Side-chain choices for a nanobody against a DUF6894 protein

The target is a DUF6894 domain-containing protein from Rhizobium rosettiformans: MFYFDIRTEVCTIPDVEGIFMPTADHAIREAQLAARDMVIEAIMRETAIDGTTIEVRDEAGNIVEAVPLTSVIKFGHPHSASGT

The starting binder is a nanobody: QVQLQESGGGLVQPGGSLRLSCAASGSVAFLIRRGWYRQAPGKQREQVATISVFHKITYADSVKGRFTISRDNAKNTVYLQMNSLKPEDTAVYYCNAYYITGSGPEDDSWGQGTQVTVSS

Co-folded model of the target and the binder:
């Protein structure tokens, strides 16, 4: 059983019901798919994606993975020349 | 606020099919769970089907195997495919969305409803 909390800049929306998944890898993949879906919706609604993160938690309360919504966006070129 | 617009209701014979659509619009929201509820005259509103952003799907026992919920995130739309319709499925069907507005707490919105009537 895994729990998919949504953390924003000011609060966390806890997943109180959870979803059964066979492994942590399945849960992480689902969080990544959900993040992608949320990004698609935000783009279509012209809304901001600032700071929102999906936190995958196990039954013991351990955070197995954190998936920022922005982490699922691929920009297609190196971002970095000015930063290094 | 999220605004919801249902479509696809109507009159159909027993054994027929309908597909309901619910388009979501509005600013600054992440849609966490969407669903369909129905209310027949003289009865309480009941949950029919829900789908979460994490693909958790639930159905009422009375519709399992006949109804299918799905979503198209590019269109911000959820669907309810209703097959093998029975007179007891006659009701007003309401779309619901649970969402976060910006960084605020969760809230929900309801559509105005679409009538589904199953009769000969």
């Amino acid at each position: 059983m895994f729990y998919f909390d949504i953390r924003t800049e000011v609060c966390t929306i806890p997943d109180v019901e959870g979803i059964f998944m066979p492994t942590a890898d399945h849960a992480i993949r689902e969080a990544q798919l959900a993040a992608r879906d949320m990004v698609i919706e935000a783009i279509m609604r012209e809304t901001a994606i600032d700071g929102t993160t999906i936190e995958v938690r196990d039954e013991a309360g351990n955070i197995v993975e954190a998936v920022p919504l922005t982490s699922v966006i691929k920009f297609g070129h190196p971002h970095s020349a000015s930063g290094t | 606020q999220v605004q919801l617009q249902e479509s696809g209701g109507g009159l159909v014979q027993p054994g027929g099919s309908l597909r309901l659509s619910c388009a979501a619009s509005g600013s600054v929201a992440f849609l966490i769970r969407r669903g369909w509820y129905r209310q027949a005259p003289g009865k309480q509103r009941e949950q029919v089907a829900t789908i979460s952003v994490f693909h958790k799907i639930t159905y009422a026992d009375s519709v399992k195997g006949r109804f299918t919920i799905s979503r198209d995130n590019a269109k911000n739309t959820v669907y309810l495919q209703m097959n093998s319709l029975k007179p007891e499925d006659t009701a007003v069907y309401y779309c619901n969305a649970y969402y976060i507005t910006g960084s605020g707490p969760e809230d929900d919105s309801w559509g105005q409803g679409t009538q589904v009537t199953v009769s000969s």

Numbering is sequential along each chain, with no antibody scheme. Every structure and binding outcome here is a computational prediction, not a measurement.

The target site combines nonpolar strand residues F4, I6 and I54 with helical A34, M38 and L69. Charged E30, D37, E41 and R45 are also helical, and loops supply residues such as V10, I13 and D50.

In the starting binder, CDR1 lays F30 against target M38, T52 and L69. CDR2 sets F54 on the strand residues and pairs K56 with target E17, while CDR3 reaches target I6 and I13. Each variant is compared with the reference, the best design up to that point.

We begin with V28F/L31I in CDR1, and predicted affinity improves over the start. Binder V28 only grazes target R45 and T47, whereas F28 packs against R45 and makes a backbone hydrogen bond to it. Position 31 hardly reaches target E41 with either side chain. An aromatic ring suits arginine's flat face, which suggests an explanation, though the substitutions are not separated here. Both enter the reference.

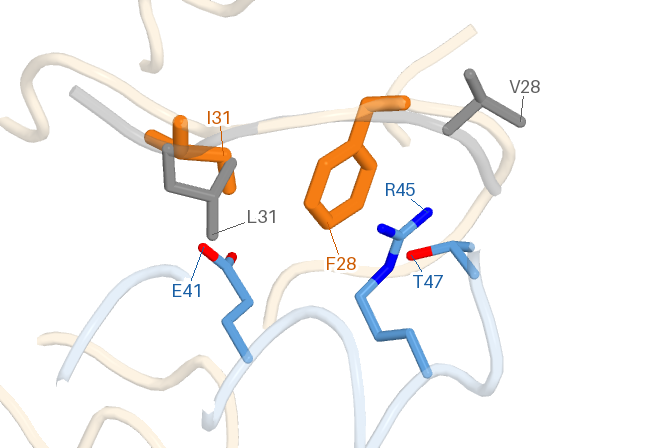
V28F/L31I near target E41, R45 and T47, with old side chains gray, new ones orange and target residues blue. Dashes in these pictures mark polar contacts in a single prediction; the text goes by what most predictions agree on, which may be fewer bonds.

The F28P/G102D variant is predicted to bind more weakly than the reference. P28 rests on target T47 instead of R45, and the backbone of binder S27 now bonds to R45. In CDR3, position 102 just brushes target V10 either way. The lost ring or the added charge could be responsible.

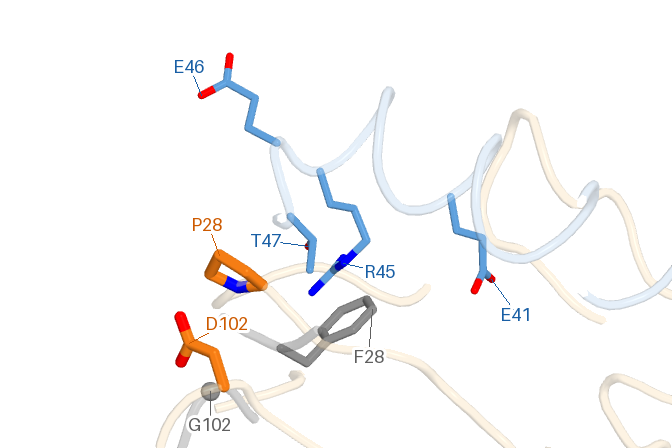
The F28P/G102D variant near target E41, R45, E46 and T47.

With F28G, computed affinity is diminished. The glycine backbone bonds to target T47, leaving R45. Binder F30 gains target A42, T47 and I49, but binder H55 and I100 lose their packing on target E30 and T8, respectively. A more flexible CDR1 may settle differently, at a cost elsewhere.

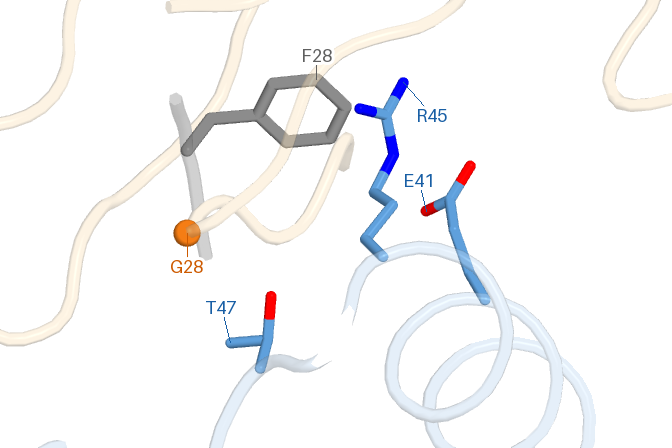
F28G with target E41, R45 and T47.

Under F28V/H55G, predicted affinity moves downward. Valine scarcely reaches target R45, and glycine in CDR2 gives up the histidine's hydrogen bonds to target E30 and D37. A new salt bridge from binder R34 to target E41 apparently does not compensate, though we cannot divide the loss between the substitutions.

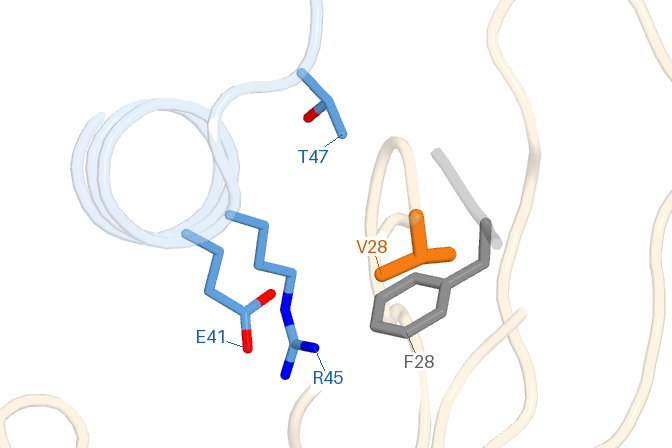
F28V with target E41, R45 and T47.

Carrying V53D, the nanobody is expected to be a far weaker binder. In the reference, V53 of CDR2 lies against target M38. The variant cannot be placed reliably on the target, so we have no new contacts to read. Burying a carboxylate beside methionine is a plausible cause.

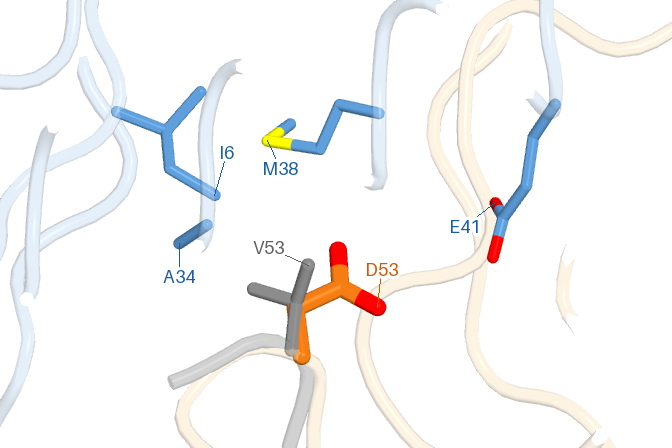
V53D with target I6, A34, M38 and E41.

When I31T is modeled, the complex is about as stable as before. Isoleucine only skims target E41, while threonine hydrogen-bonds to it through both backbone and side chain. Such bonds may merely replace those made with water. The reference keeps I31.

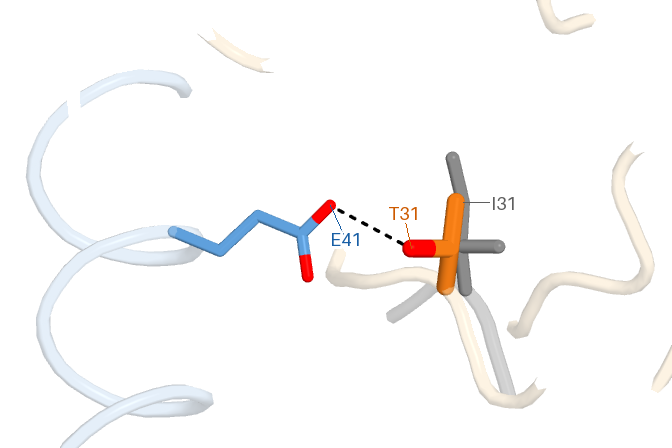
I31T beside target E41.

G26E brings a decline in predicted affinity. Glutamate in CDR1 packs against target R45, which glycine hardly met. However, binder F28 loses its hold on R45 and shifts to target T47, and binder F30 leaves target T52. An attractive charge pairing seems to displace a more useful interaction.

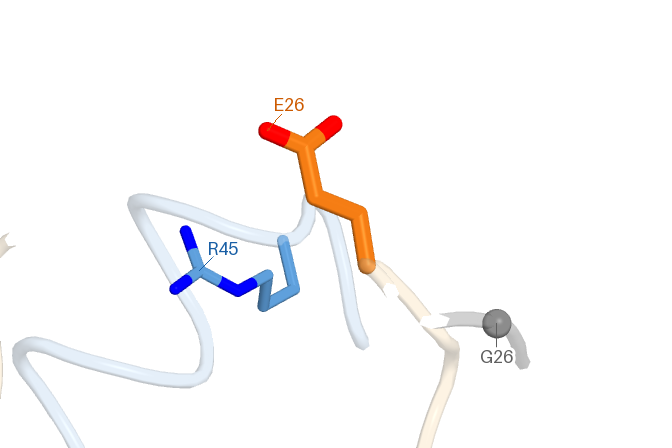
G26E beside target R45, with the old binder laid onto the new pose.

The G26S/I32A variant is predicted to bind far more weakly. In the reference, G26 is marginal at target R45, while I32 packs against target I6 and I13. Shortening I32 may remove a hydrophobic support, but with paired substitutions and no trustworthy model of the complex, that remains an inference.

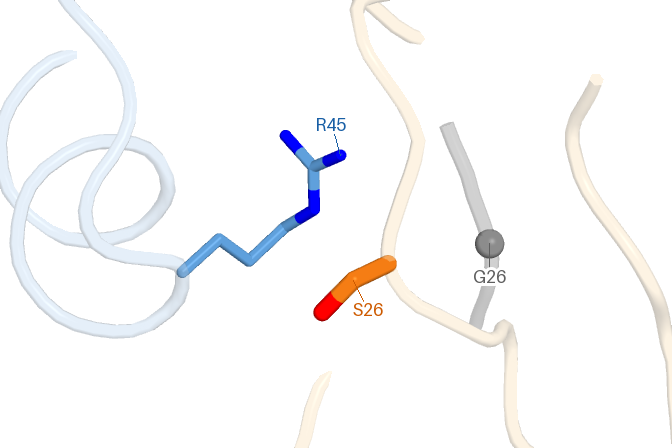
G26S beside target R45, with the variant laid onto the earlier design's pose.

With F30P, computed affinity falls below the reference. Phenylalanine spans target M38, T52 and L69, whereas proline keeps only M38. Binder F28 also stops packing on target R45. Proline probably lacks the reach this position needs and may distort CDR1.

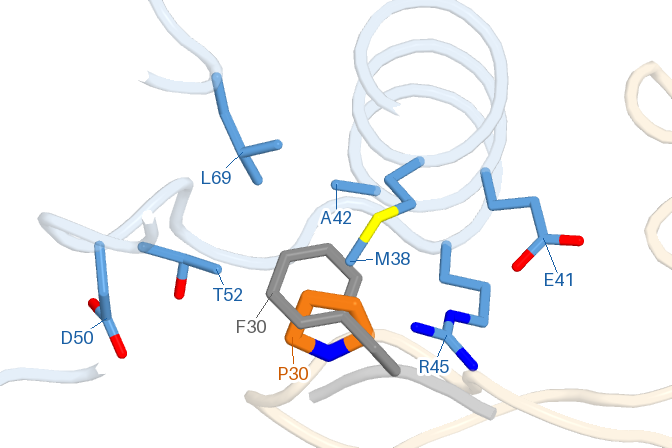
F30P with target residues including M38, T52 and L69.

Under V53T/Y98W, expected affinity drops. T53 keeps valine's contact with target M38 and adds A34, while W98 in CDR3 loses tyrosine's faint touch on target I13. These contacts do not readily explain the result, although a hydroxyl may be unwelcome on a nonpolar patch.

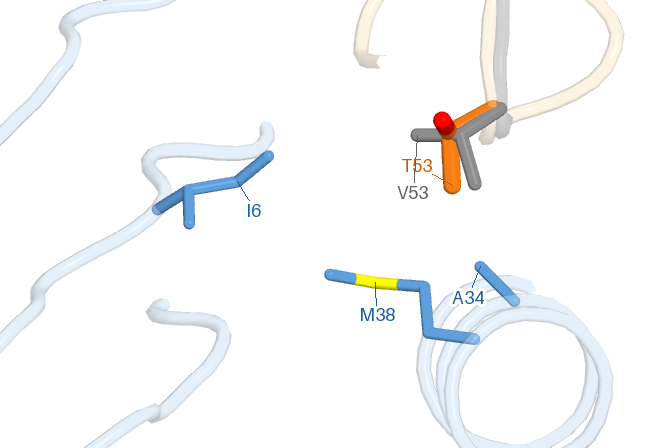
V53T with target I6, A34 and M38.

Carrying F54L/Y98F, the design is predicted to be a weaker binder. F54 covers target F4, I6, A34 and I54; leucine retains F4 and A34 and adds I19, but misses I6 and I54. Neighboring binder H55 also loses target E30. Position 98 stays marginal at target I13, so suspicion falls on position 54, although this variant cannot establish that.

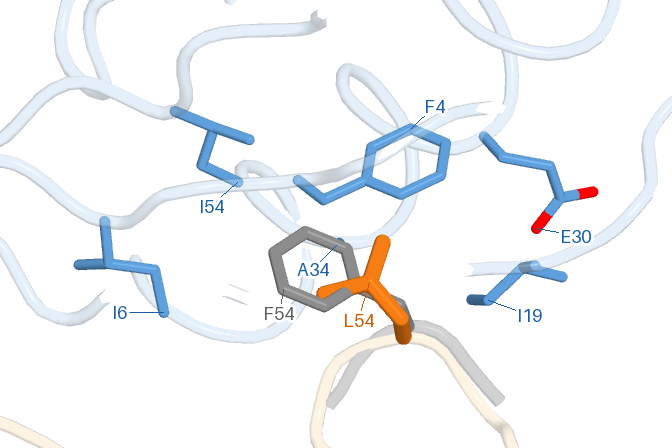
F54L with target residues including F4, I6, I19 and I54.

When F28P is modeled alone, the complex is destabilized. Proline again trades target R45 for T47. Binder S25 and S27 gain backbone hydrogen bonds to R45, and binder A29 to T47, yet these apparently cannot replace the ring. F28P is thus unfavorable even without G102D.

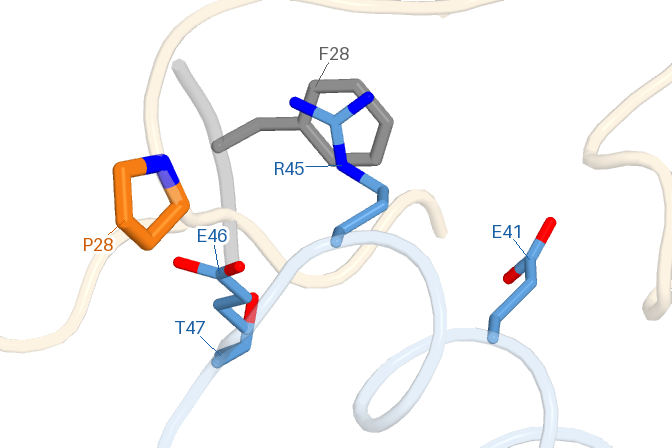
F28P with target E41, R45, E46 and T47.

For F28L/F54I, the prediction is a decline in affinity. L28 exchanges target R45 for a backbone bond to T47, and the new isoleucine keeps only target F4 among the ring's partners. Framework N73 and N76 gain contacts with target E41 and R45, respectively. Hydrophobicity alone seems insufficient at one or both substituted positions.

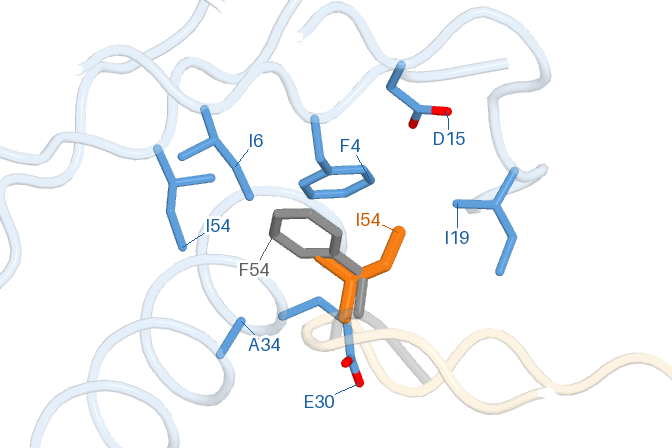
F54I with target residues including F4, I6, A34 and I54.

The F30H/E106P variant is predicted to bind more tightly than the reference. H30 keeps target M38 and T52, gives up L69, and packs against and hydrogen-bonds to D50. Histidine offers a flat ring with polar nitrogens, a reasonable match where nonpolar surface meets an acid. In CDR3, P106 rests on target I13, whereas E106 has no lasting contact in the reference. Either substitution could supply the gain, and both are carried forward.

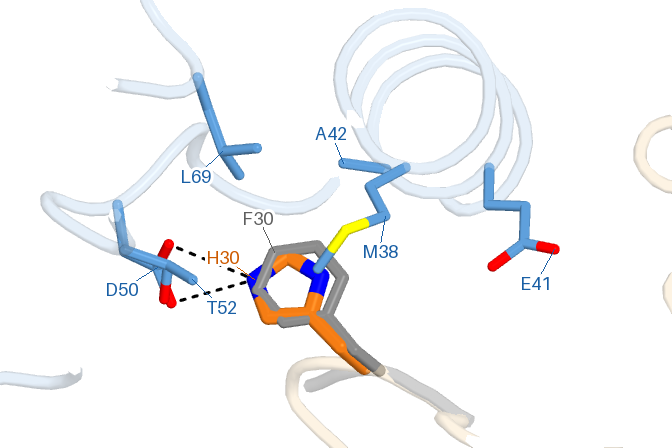
F30H with target residues including M38, D50, T52 and L69.

With F54L alone, computed affinity is diminished against this new reference. Leucine again reaches target I19 while losing I6 and I54, and binder V53 loses target A34. Now the substitution is isolated, supporting the idea that the broad ring fills the space between strands and helix better than a branched chain.

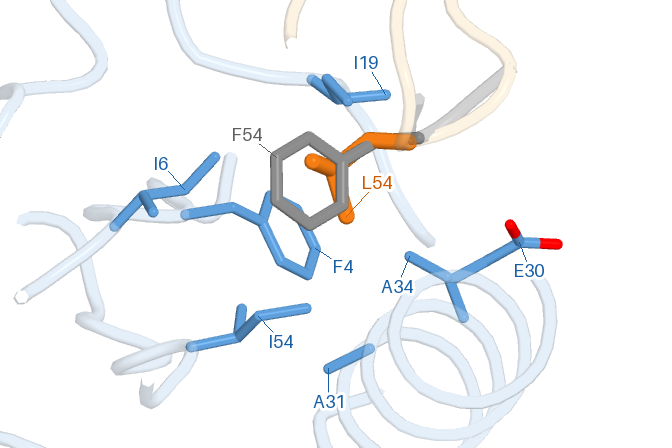
F54L with target residues including F4, I6, I19, A34 and I54.

Under P105W, predicted affinity moves upward. Proline only grazes target C11, while the large indole packs against both V10 and C11. Elsewhere in CDR3, Y98 gains packing on target I13, I100 packs on target T8, and G104 makes a backbone hydrogen bond to T8. Framework N73 loses target D37, but better seating of CDR3 appears to outweigh that. W105 joins the reference.

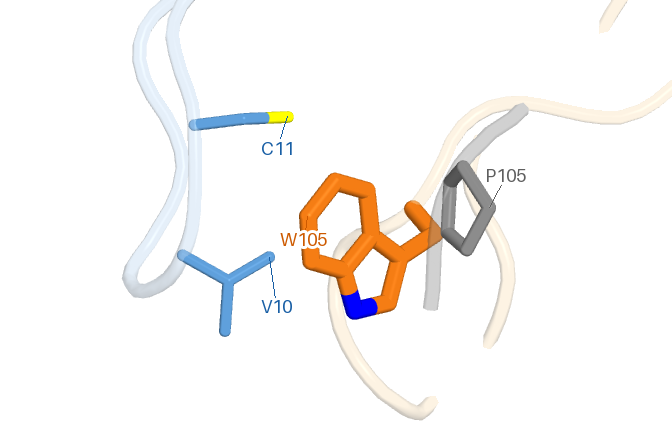
P105W with target V10 and C11.

Carrying F28V/H30F, which restores two starting residues, the nanobody is expected to be a far weaker binder. V28 loses the grip on target R45, although the backbone of binder G26 now bonds there. F30 keeps target M38 and gains A42, T47, I49 and L69, but abandons D50 and T52. Broader nonpolar contact apparently cannot replace these specific pairings, though each reversion's share is unknown.

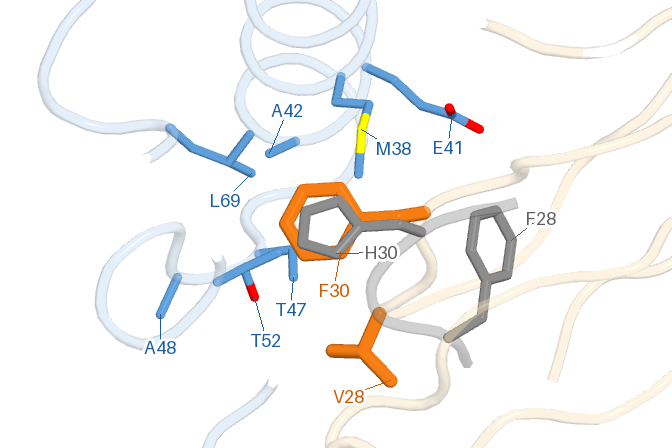
F28V/H30F with target residues including M38, A42, T47, T52 and L69.

The best design overall carries V28F/F30H/L31I/P105W/E106P and is predicted to bind far better than the start, with a confidently modeled interface: QVQLQESGGGLVQPGGSLRLSCAASGSFAHIIRRGWYRQAPGKQREQVATISVFHKITYADSVKGRFTISRDNAKNTVYLQMNSLKPEDTAVYYCNAYYITGSGWPDDSWGQGTQVTVSS

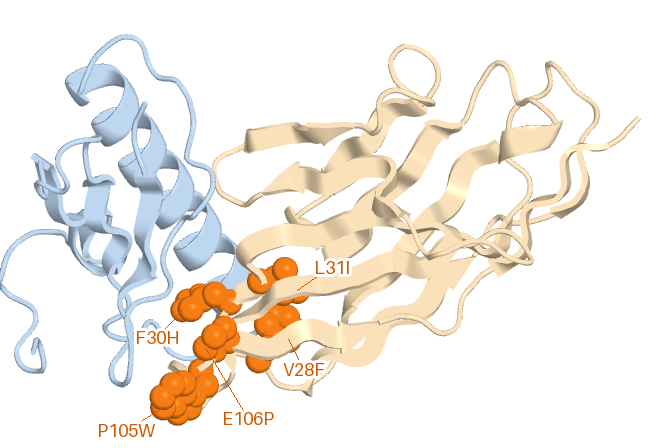
The final complex, with the target pale blue, the binder pale orange and side chains that differ from the start as orange spheres.

For this target, the predictions favor aromatic rings at several binder positions: F28 against target R45, F54 over target F4, I6, A34 and I54, and W105 on target V10 and C11. Single substitutions support each. They also favor H30, a polar ring near target D50, together with P106 on target I13, though only the pair's benefit is shown. The best model retains nonpolar I32 and V53 against target I6 and M38, and polar H55 and K56 against target E30 and E17, respectively. Binder position 31 accepts isoleucine or threonine.

The predictions argue against smaller side chains at binder positions 28 and 54, proline at 30, and acidic residues at 26 or 53. Trimming I32 or H55 is also suspect, on the evidence of paired substitutions. They give no reason to seek extra hydrogen bonds at the expense of a well-placed ring.